Target, the transcription antitermination protein NusB from Alphaproteobacteria: MSNKQKTVARLSAIQALYQLENQNQTPEQTYQEFLSYHFPDKSHQDLSAPDTDLFKSIFFGILERKENINELIKNNLPPQWHFDRLEMILKIILQAACYELISSVDLDAKIILNEYVNISSSYFSQKETVFVNGVLNTIARAHRPECFS

Starting binder, an antibody Fv: VH: DVQLQESGPSLVKPSQTLSLTCSVTGDSITHDSWSWIRKFPGNRLEYMGYVSQSGSTLYNPSLKSRISITRDTSKNQYYLDLNSVTTEDTATYYCANYFLDYWGQGTLVTVSA VL: DIVLTQSPATLSVTPGNSVSLSCRASQSINNFLHWYQQKSHESPRLLIKYATKLESGIPSRFRGRGRGTRFRLSINSVETEDFGMYFCQQSNKYPYTFGGGTKLEIK

Predicted structure:
């Protein structure tokens, strides 16, 4: 899958997780809604089409291990930042990045970090973007040390 | 719930390759990352490494030249190969998920001439 | 690698009494410390995750505390099924590591 298809998949997973948090749906209902109505039904050869395997992996991967991923984030925040007070989209960006760091060992951690920092800049100002970069760098150096030698 | 079961030989000769299978039931192995852990005589536990959900591996640096972890998603199994074993590799070998909340029963492997 | 040092190596107790087991980390591991019980011929069983969180199905007589480098597992009113090995494990930094264990045995 192209880098563009992967970026769309990541954005779609964040949007689906946000929708799930704000609407009274089951995870399966949200997942099927995104496949049916939010993804183009033209062709898998369309370069703008999302990487649906990556979308599914991130969406369900976070939900199945939400407590573990939240602990990774919560215990790596700077002292002035509190997990329960994070904006919902900001929290979801961190969750998706943490999930990919432990689940996609074939990707360089810096690639994952750059993708989610770029995504955060679409939603937030430089303050939050710098925060995302700092938190993810700390987590990546602890759990993917082979990418930082 | 997820259940794991190790299988393989209980006796391996020095210099050979130790090969073990973990059979997973109750979920697809594509839904998690999967680990191998071993316990030596004297109760020392060692985390050996994992195969990630994407199919790539991260090994304990102490074993990186000798260890291989692979999987077969069609059989819902993953495998440990440990090359060039010595008597110091005698241990009980466990499979487990990434966060180590599901463990197999363990299988004792003795390395002896 | 992060070294976890458990003490004591062996702890003898009469059922009904309470005990406390220690785990010390060679550097801060925040709350990424987990406790396992292993009885003879059984697999490790997760008791406490993230230093203080009781795993589902584990009796409330088990309690974990600590953060940083010093951690304790307490068992209030030890029961006969509690005898066995107890291990701490850290997940703060790869490679993940285990303590040497504490054997809980009948006095």
């Amino acid at each position: 899958m192209s880098n563009k298809q992967k970026t769309v998949a990541r954005l779609s997973a964040i949007q689906a997780l946000y929708q799930l948090e704000n609407q009274n749906q089951t995870p399966e209902q949200t997942y099927q809604e995104f496949l049916s109505y939010h993804f183009p039904d033209k062709s898998h050869q369309d370069l703008s089409a999302p990487d649906t395997d990556l979308f599914k992996s991130i969406f369900f991967g976070i939900l199945e291990r939400k407590e573990n991923i939240n602990e990774l984030i919560k215990n790596n925040l700077p002292p002035q930042w509190h997990f329960d007070r994070l904006e919902m989209i900001l929290k979801i960006i961190l969750q998706a990045a943490c999930y990919e760091l432990i689940s996609s060992v074939d990707l360089d951690a810096k690639i994952i970090l750059n993708e989610y920092v770029n995504i955060s800049s679409s939603y937030f100002s430089q303050k939050e973007t710098v925060f995302v970069n700092g938190v993810l760098n700390t987590i990546a150096r602890a759990h993917r040390p082979e990418c930082f030698s | 719930d997820v259940q794991l079961q190790e299988s393989g030989p209980s006796l391996v000769k020095p210099s050979q390759t130790l090969s073990l299978t973990c059979s997973v039931t109750g979920d697809s192995i594509t839904h998690d990352s999967w680990s191998w852990i071993r316990k030596f005589p004297g109760n020392r536990l060692e985390y050996m490494g994992y195969v990630s959900q994407s199919g790539s591996t991260l090994y304990n640096p102490s074993l990186k030249s000798r260890i291989s972890i692979t999987r077969d998603t069609s059989k819902n199994q993953y495998y440990l190969d440990l090359n060039s074993v010595t008597t110091e590799d005698t241990a009980t070998y466990y499979c487990a998920n990434y966060f180590l909340d599901y463990w197999g029963q363990g299988t004792l492997v003795t390395v002896s001439a | 690698d992060i070294v976890l040092t458990q003490s004591p190596a062996t702890l003898s107790v009469t059922p009904g009494n309470s005990v406390s087991l220690s785990c010390r980390a060679s550097q801060s591991i925040n709350n990424f410390l987990h406790w396992y019980q292993q009885k003879s011929h059984e697999s490790p069983r997760l008791l406490i995750k993230y230093a203080t969180k009781l795993e589902s199905g584990i009796p409330s007589r088990f309690r974990g505390r600590g953060r940083g480098t010093r951690f304790r597992l307490s068992i209030n009113s030890v029961e006969t099924e509690d005898f066995g090995m107890y291990f701490c494990q850290q997940s703060n930094k790869y490679p993940y590591t285990f303590g040497g264990g504490t054997k809980l045995e009948i006095k």

The site on NusB is mostly helical. It includes an acidic stretch (Glu64, Glu67, Glu71), a helix end and loop from Tyr99 to Asp106, and a patch from Ala142 to Glu146. Binder residues are marked heavy or light and numbered sequentially along each chain; all others belong to the target. Every structure and outcome here is computed, not measured in an assay. Each mutant is compared with the parent sequence, the best design so far.

## Mutant 1

Q: Heavy Ser54 hydrogen-bonds to Ser103 and Asp106, and light Asn30 to the Asn75 backbone. How do heavy serine 54 to glycine and light asparagine 30 to tyrosine affect affinity?

A: Predicted affinity falls sharply, and no reliable pose emerges. Losing small polar side chains may cost hydrogen bonds, but either mutation could be responsible.

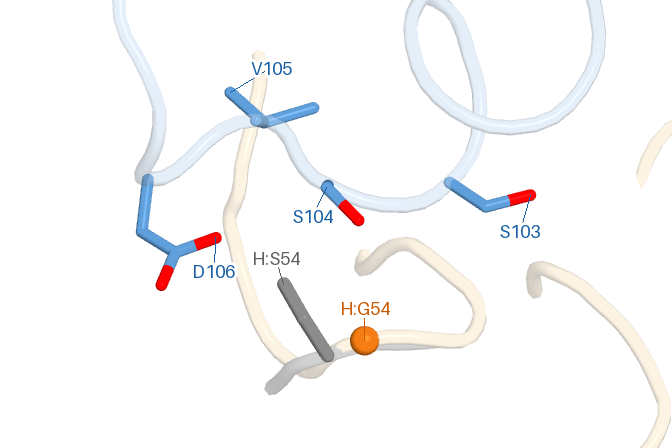
Heavy serine 54 to glycine, placed on the parent pose near Ser103 and Asp106, with the old side chain gray, the new orange and target residues blue. These views use one predicted model apiece and draw its polar contacts as dashes; the text counts only contacts that most of the models share.

## Mutant 2

Q: Heavy Gln53 hydrogen-bonds to Tyr99, light Tyr50 hydrogen-bonds to Asn68 and rests against Glu71, and light Asn92 grazes Ala142 and His143. Are heavy glutamine 53 to isoleucine, light tyrosine 50 to arginine and light asparagine 92 to lysine expected to increase affinity?

A: No; a large decrease is expected. The binder's placement becomes uncertain. Isoleucine's side chain cannot hydrogen-bond and arginine lacks tyrosine's ring, so several losses may combine.

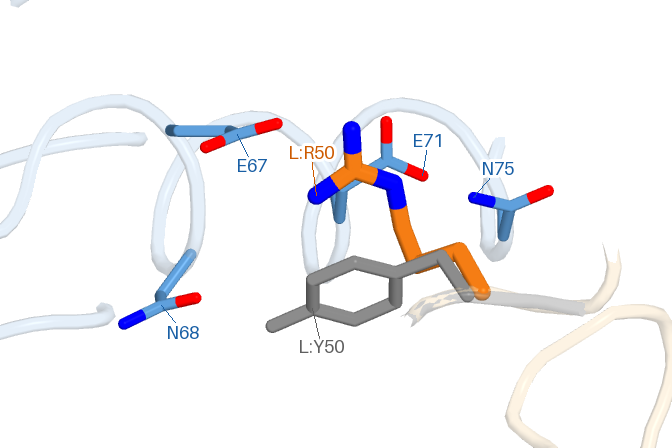
Light tyrosine 50 to arginine, overlaid on the parent pose beside Asn68 and Glu71.

## Mutant 3

Q: Light Lys53 forms salt bridges with Glu67 and Glu71, and light Tyr96 hydrogen-bonds to His143. Is the binder improved by light lysine 53 to arginine and light tyrosine 96 to arginine?

A: It appears not; modelled binding is much worse, with no dependable pose. The first mutation preserves charge, making the second, which replaces an aromatic ring with a charge, the likelier culprit.

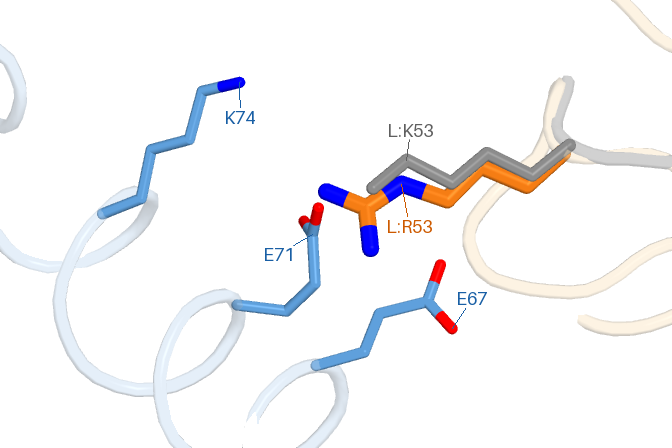
Light lysine 53 to arginine, set on the parent pose near Glu67, Glu71 and Lys74.

## Mutant 4

Q: With light Tyr96 hydrogen-bonded to His143, what does light tyrosine 96 to threonine do alone?

A: Predicted affinity drops steeply, and the complex cannot be modelled with confidence. Threonine keeps a hydroxyl but is much shorter, suggesting that the ring's bulk or reach matters.

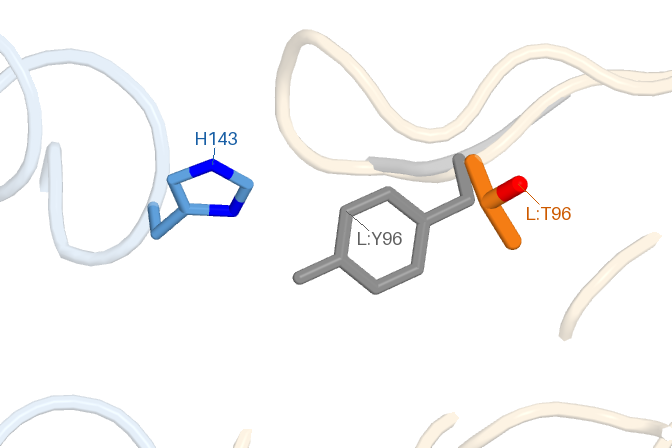
Light tyrosine 96 to threonine, placed on the parent pose beside His143.

## Mutant 5

Q: Heavy His31 makes a backbone hydrogen bond to Arg65. Is heavy histidine 31 to arginine expected to increase affinity?

A: Yes, an increase is expected. Heavy Arg31 forms a salt bridge with Glu64, probably because its long, positive side chain reaches a carboxylate that histidine leaves unpaired. This mutant becomes the parent sequence.

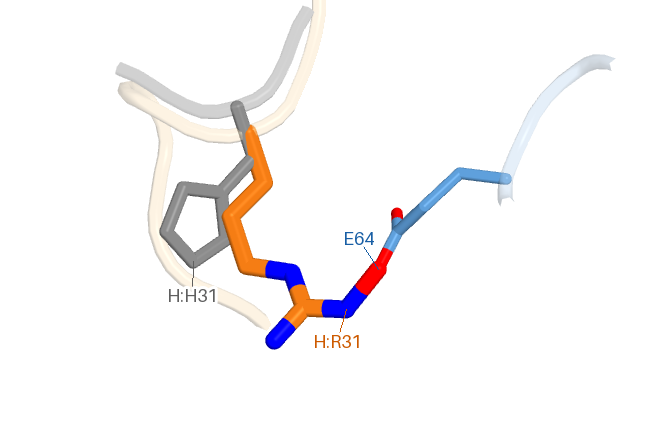
Heavy histidine 31 to arginine, with Glu64.

## Mutant 6

Q: Light Tyr50 contacts Asn68 and Glu71, light Asn92 now makes a backbone hydrogen bond to His143, and light Lys93 lies against Ala142. Is the binder improved by light tyrosine 50 to glutamine, light asparagine 92 to alanine and light lysine 93 to leucine?

A: It appears not; predicted binding worsens greatly, and no trustworthy pose is found. Removing the ring at light 50 is a plausible cause, though the three effects cannot be separated.

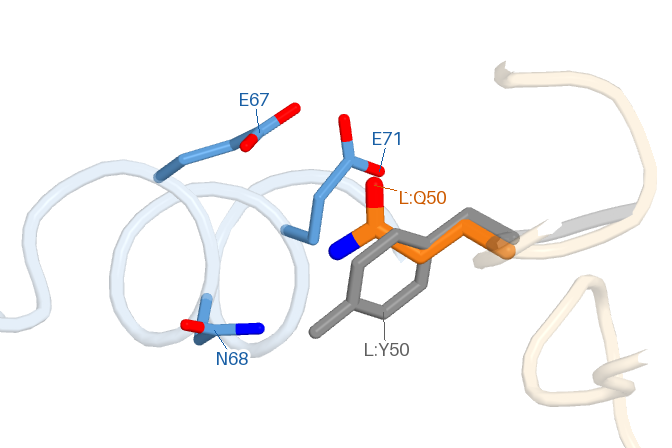
Light tyrosine 50 to glutamine, overlaid on the parent pose near Glu67, Asn68 and Glu71.

## Mutant 7

Q: Light Asn30 hydrogen-bonds to the Asn75 backbone, and light Lys49, a framework residue, pairs with Glu67. What is the effect of light asparagine 30 to glycine and light lysine 49 to tyrosine?

A: Computed affinity decreases markedly, and the pose is unresolved. Glycine has no amide side chain and tyrosine no positive charge, so both contacts are probably forfeited.

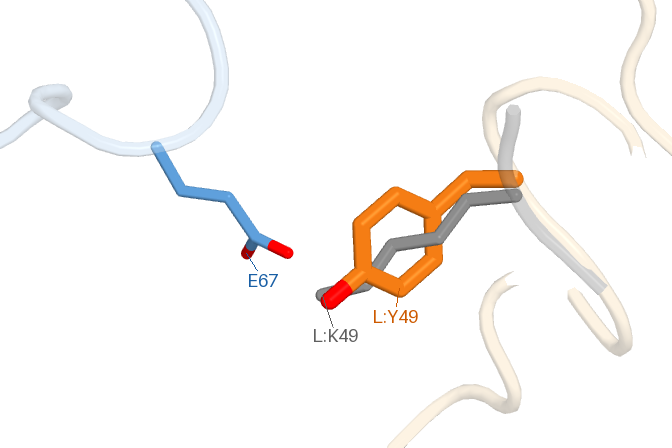
Light lysine 49 to tyrosine, set on the parent pose beside Glu67.

## Mutant 8

Q: Heavy Ser52 hydrogen-bonds to the Ser103 backbone and sits against Val105. Light Lys53 bridges Glu67 and Glu71, with Lys74 close by, and light Lys93 touches Ala142. Are heavy serine 52 to leucine, light lysine 53 to glutamine and light lysine 93 to serine expected to increase affinity?

A: No; a large decrease is expected, without a credible pose. Leucine may crowd the target loop, while neutral glutamine cannot maintain the salt bridges.

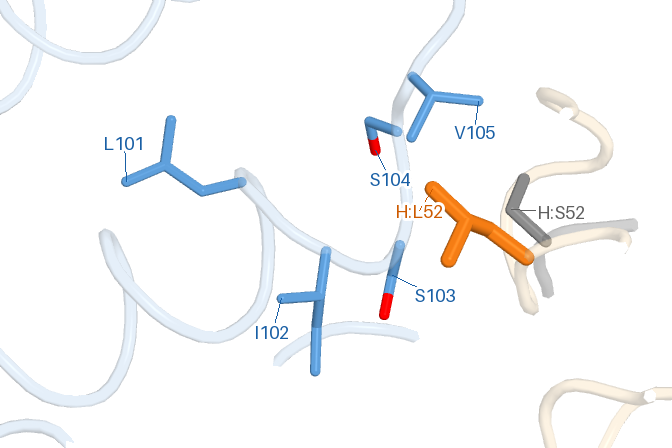
Heavy serine 52 to leucine, placed on the parent pose beside target residues Leu101 to Val105.

## Mutant 9

Q: Light Tyr50 engages Asn68 and Glu71, and the light Asn92 backbone bonds to His143. Is the binder improved by light tyrosine 50 to asparagine and light asparagine 92 to glutamine?

A: It appears not; modelled binding is far worse. Light Asn50 still meets Glu71 but loses the bond to Asn68, perhaps being too short. Light Gln92 only brushes Asn76, Ala142 and His143. Either lost hydrogen bond could matter.

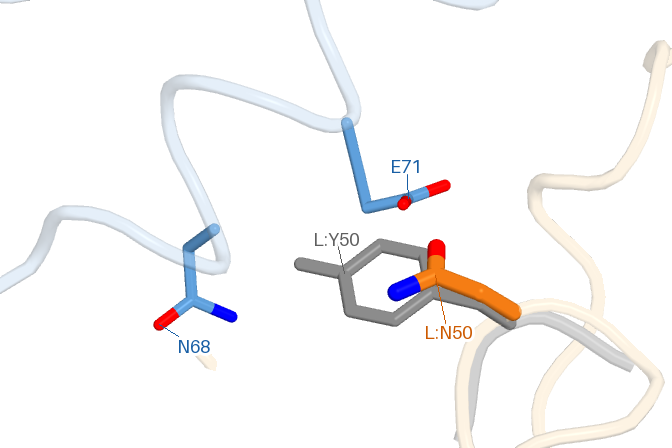
Light tyrosine 50 to asparagine, with Asn68 and Glu71.

## Mutant 10

Q: Heavy Ser33 grazes Ile102 and Ser103, heavy Ser56 hydrogen-bonds to the Val105 and Asp106 backbone, and light Tyr96 bonds to and rests on His143. How do heavy serine 33 to histidine, heavy serine 56 to glycine and light tyrosine 96 to phenylalanine affect affinity?

A: Predicted affinity increases. Heavy His33 hydrogen-bonds to Tyr99 and packs against Tyr99, Ile102 and Ser103, while heavy Gly56 and light Phe96 keep only faint contact. Nearby, heavy Gln53 gains a bond to Ser57 and heavy Ser54 loses one to Ser103.

Histidine may fill an underused space, though its contribution is not isolated. The hydroxyl at light 96 appears dispensable here, with the ring retained. All three mutations enter the parent sequence.

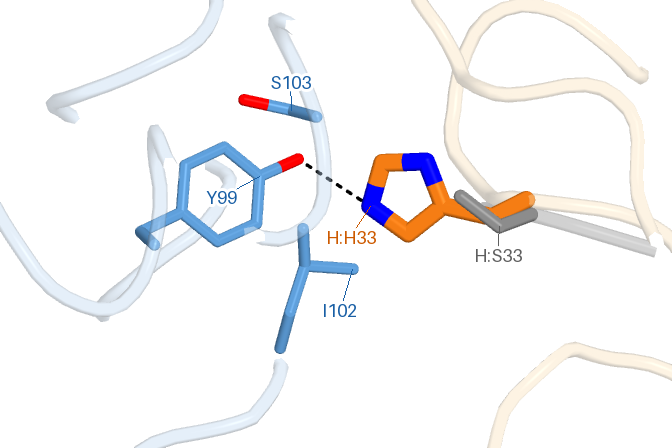
Heavy serine 33 to histidine, with Tyr99, Ile102 and Ser103.

## Mutant 11

Q: Heavy Ser52 bonds to the Ser103 backbone, and heavy Gly56 just reaches Val105. Are heavy serine 52 to tyrosine and heavy glycine 56 to phenylalanine expected to increase affinity?

A: No; a steep decrease is expected, and the docking becomes uncertain. There is probably too little room for two rings against this loop.

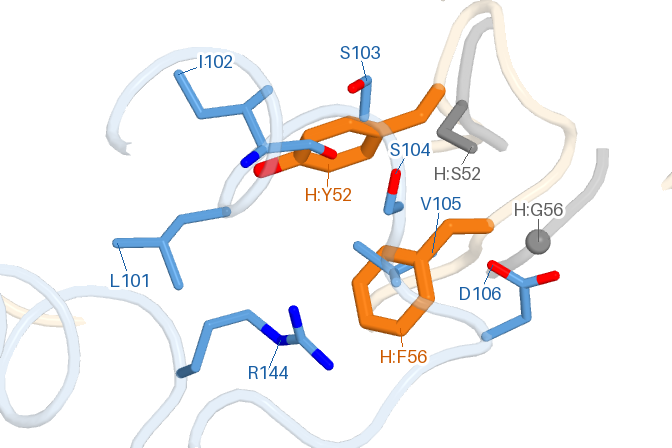
Heavy serine 52 to tyrosine and heavy glycine 56 to phenylalanine, overlaid on the parent pose near Ser103, Val105 and Asp106.

## Mutant 12

Q: Heavy Ser52 bonds to the Ser103 backbone, and heavy Gln53 to Ser57 and Tyr99. Is the binder improved by heavy serine 52 to alanine and heavy glutamine 53 to aspartate?

A: It appears so; predicted binding improves. Heavy Ala52 gives up its hydrogen bond but stays against Ser103, and heavy Asp53 bonds to Ser57, Tyr99 and Ser103. A compact carboxylate plausibly suits this cluster of hydroxyls, although neither mutation is tested alone. Both join the parent sequence.

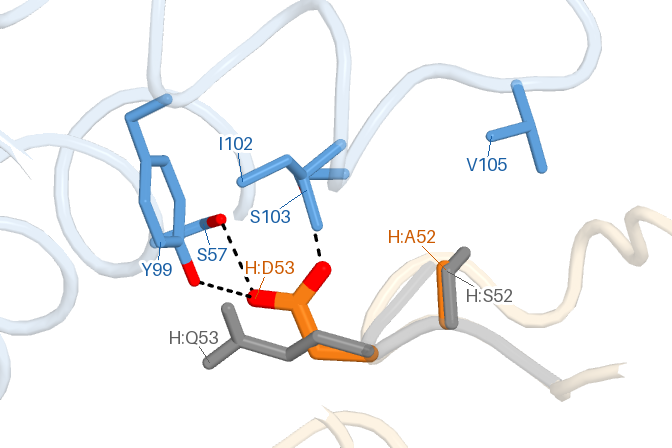
Heavy glutamine 53 to aspartate and heavy serine 52 to alanine, with Ser57, Tyr99 and Ser103.

## Mutant 13

Q: Light Ser91 skims His143, while light Tyr94 shares a backbone hydrogen bond with Ala142 and lies against His143 and Pro145. What is the effect of light serine 91 to proline and light tyrosine 94 to histidine?

A: Computed affinity falls sharply. Both positions keep their contacts, so these do not explain the result. Elsewhere, heavy His33 loses its bond to Tyr99 and light Arg67 its bond to Asn75, while heavy Tyr98 gains one to His143, hinting at a wider rearrangement.

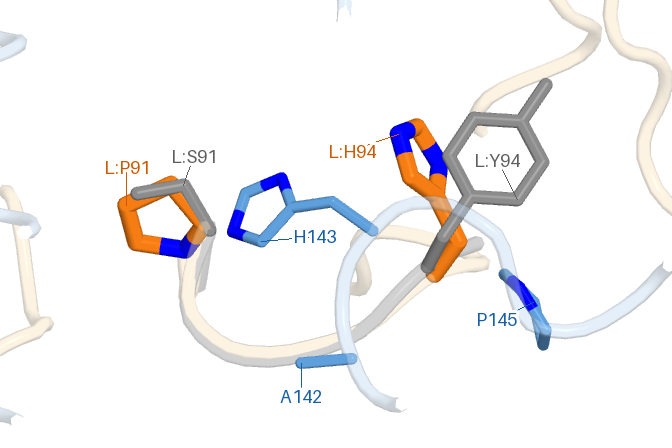
Light tyrosine 94 to histidine and light serine 91 to proline, with Ala142, His143 and Pro145.

## Mutant 14

Q: Heavy Phe99 sits against Arg65 and Asn68, and light Phe96 grazes His143. Are heavy phenylalanine 99 to tyrosine and light phenylalanine 96 to glutamate expected to increase affinity?

A: No; a large decrease is expected. The binder shifts, neither new residue holds a stable contact, and the bonds from heavy His33 to Tyr99 and heavy Asp53 to Ser57 disappear. Losing the ring at light 96 fits the earlier pattern, but the added hydroxyl may also contribute.

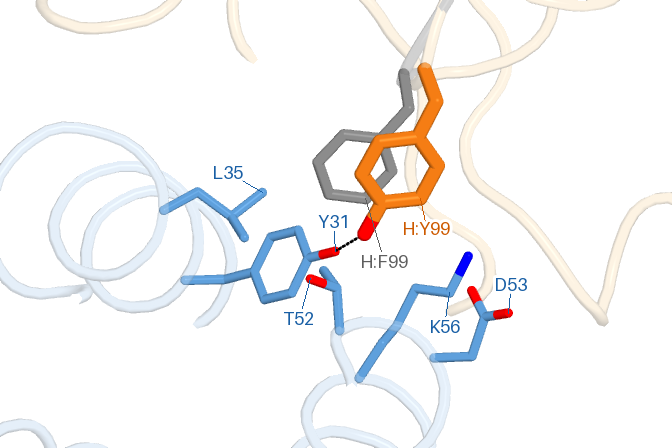
Heavy phenylalanine 99 to tyrosine, with the parent laid onto the new pose near target Tyr31, Leu35, Thr52, Asp53 and Lys56.

## What the predictions favor

The best design is mutant 12: VH: DVQLQESGPSLVKPSQTLSLTCSVTGDSITRDHWSWIRKFPGNRLEYMGYVADSGGTLYNPSLKSRISITRDTSKNQYYLDLNSVTTEDTATYYCANYFLDYWGQGTLVTVSA VL: DIVLTQSPATLSVTPGNSVSLSCRASQSINNFLHWYQQKSHESPRLLIKYATKLESGIPSRFRGRGRGTRFRLSINSVETEDFGMYFCQQSNKYPFTFGGGTKLEIK

It carries heavy Arg31, His33, Ala52, Asp53 and Gly56, plus light Phe96. Its interface is modelled with confidence, and its predicted binding is far better than that of the starting binder.

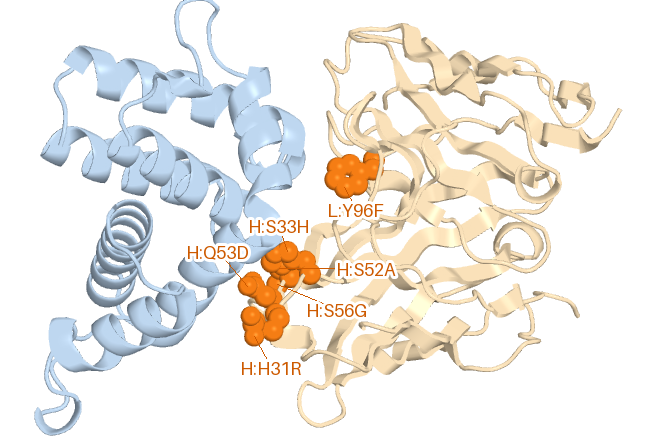
The final complex, with the target pale blue, the binder pale orange and side chains that differ from the start as orange spheres.

Along the acidic stretch, the predictions favor positive side chains: heavy Arg31 for Glu64, and light Lys49 and Lys53 for Glu67 and Glu71. Heavy Asp32 complements Arg65, heavy Phe99 and light Tyr50 present rings to Asn68, and light Asn30 and Asn31 bond to Asn75.

Around Tyr99 and Ser103, they favor hydrogen-bonding partners at heavy 33, 53 and 54, with small residues at heavy 52 and 56. Near His143, they favor keeping light Asn92, light Tyr94 and an aromatic ring at light 96.

They disfavor bulk against the Ser103 loop, neutralizing light 49 or 53, and removing the rings at light 50 or 96. Only the arginine at heavy 31 and the threonine at light 96 are tested alone, so the other preferences are less certain.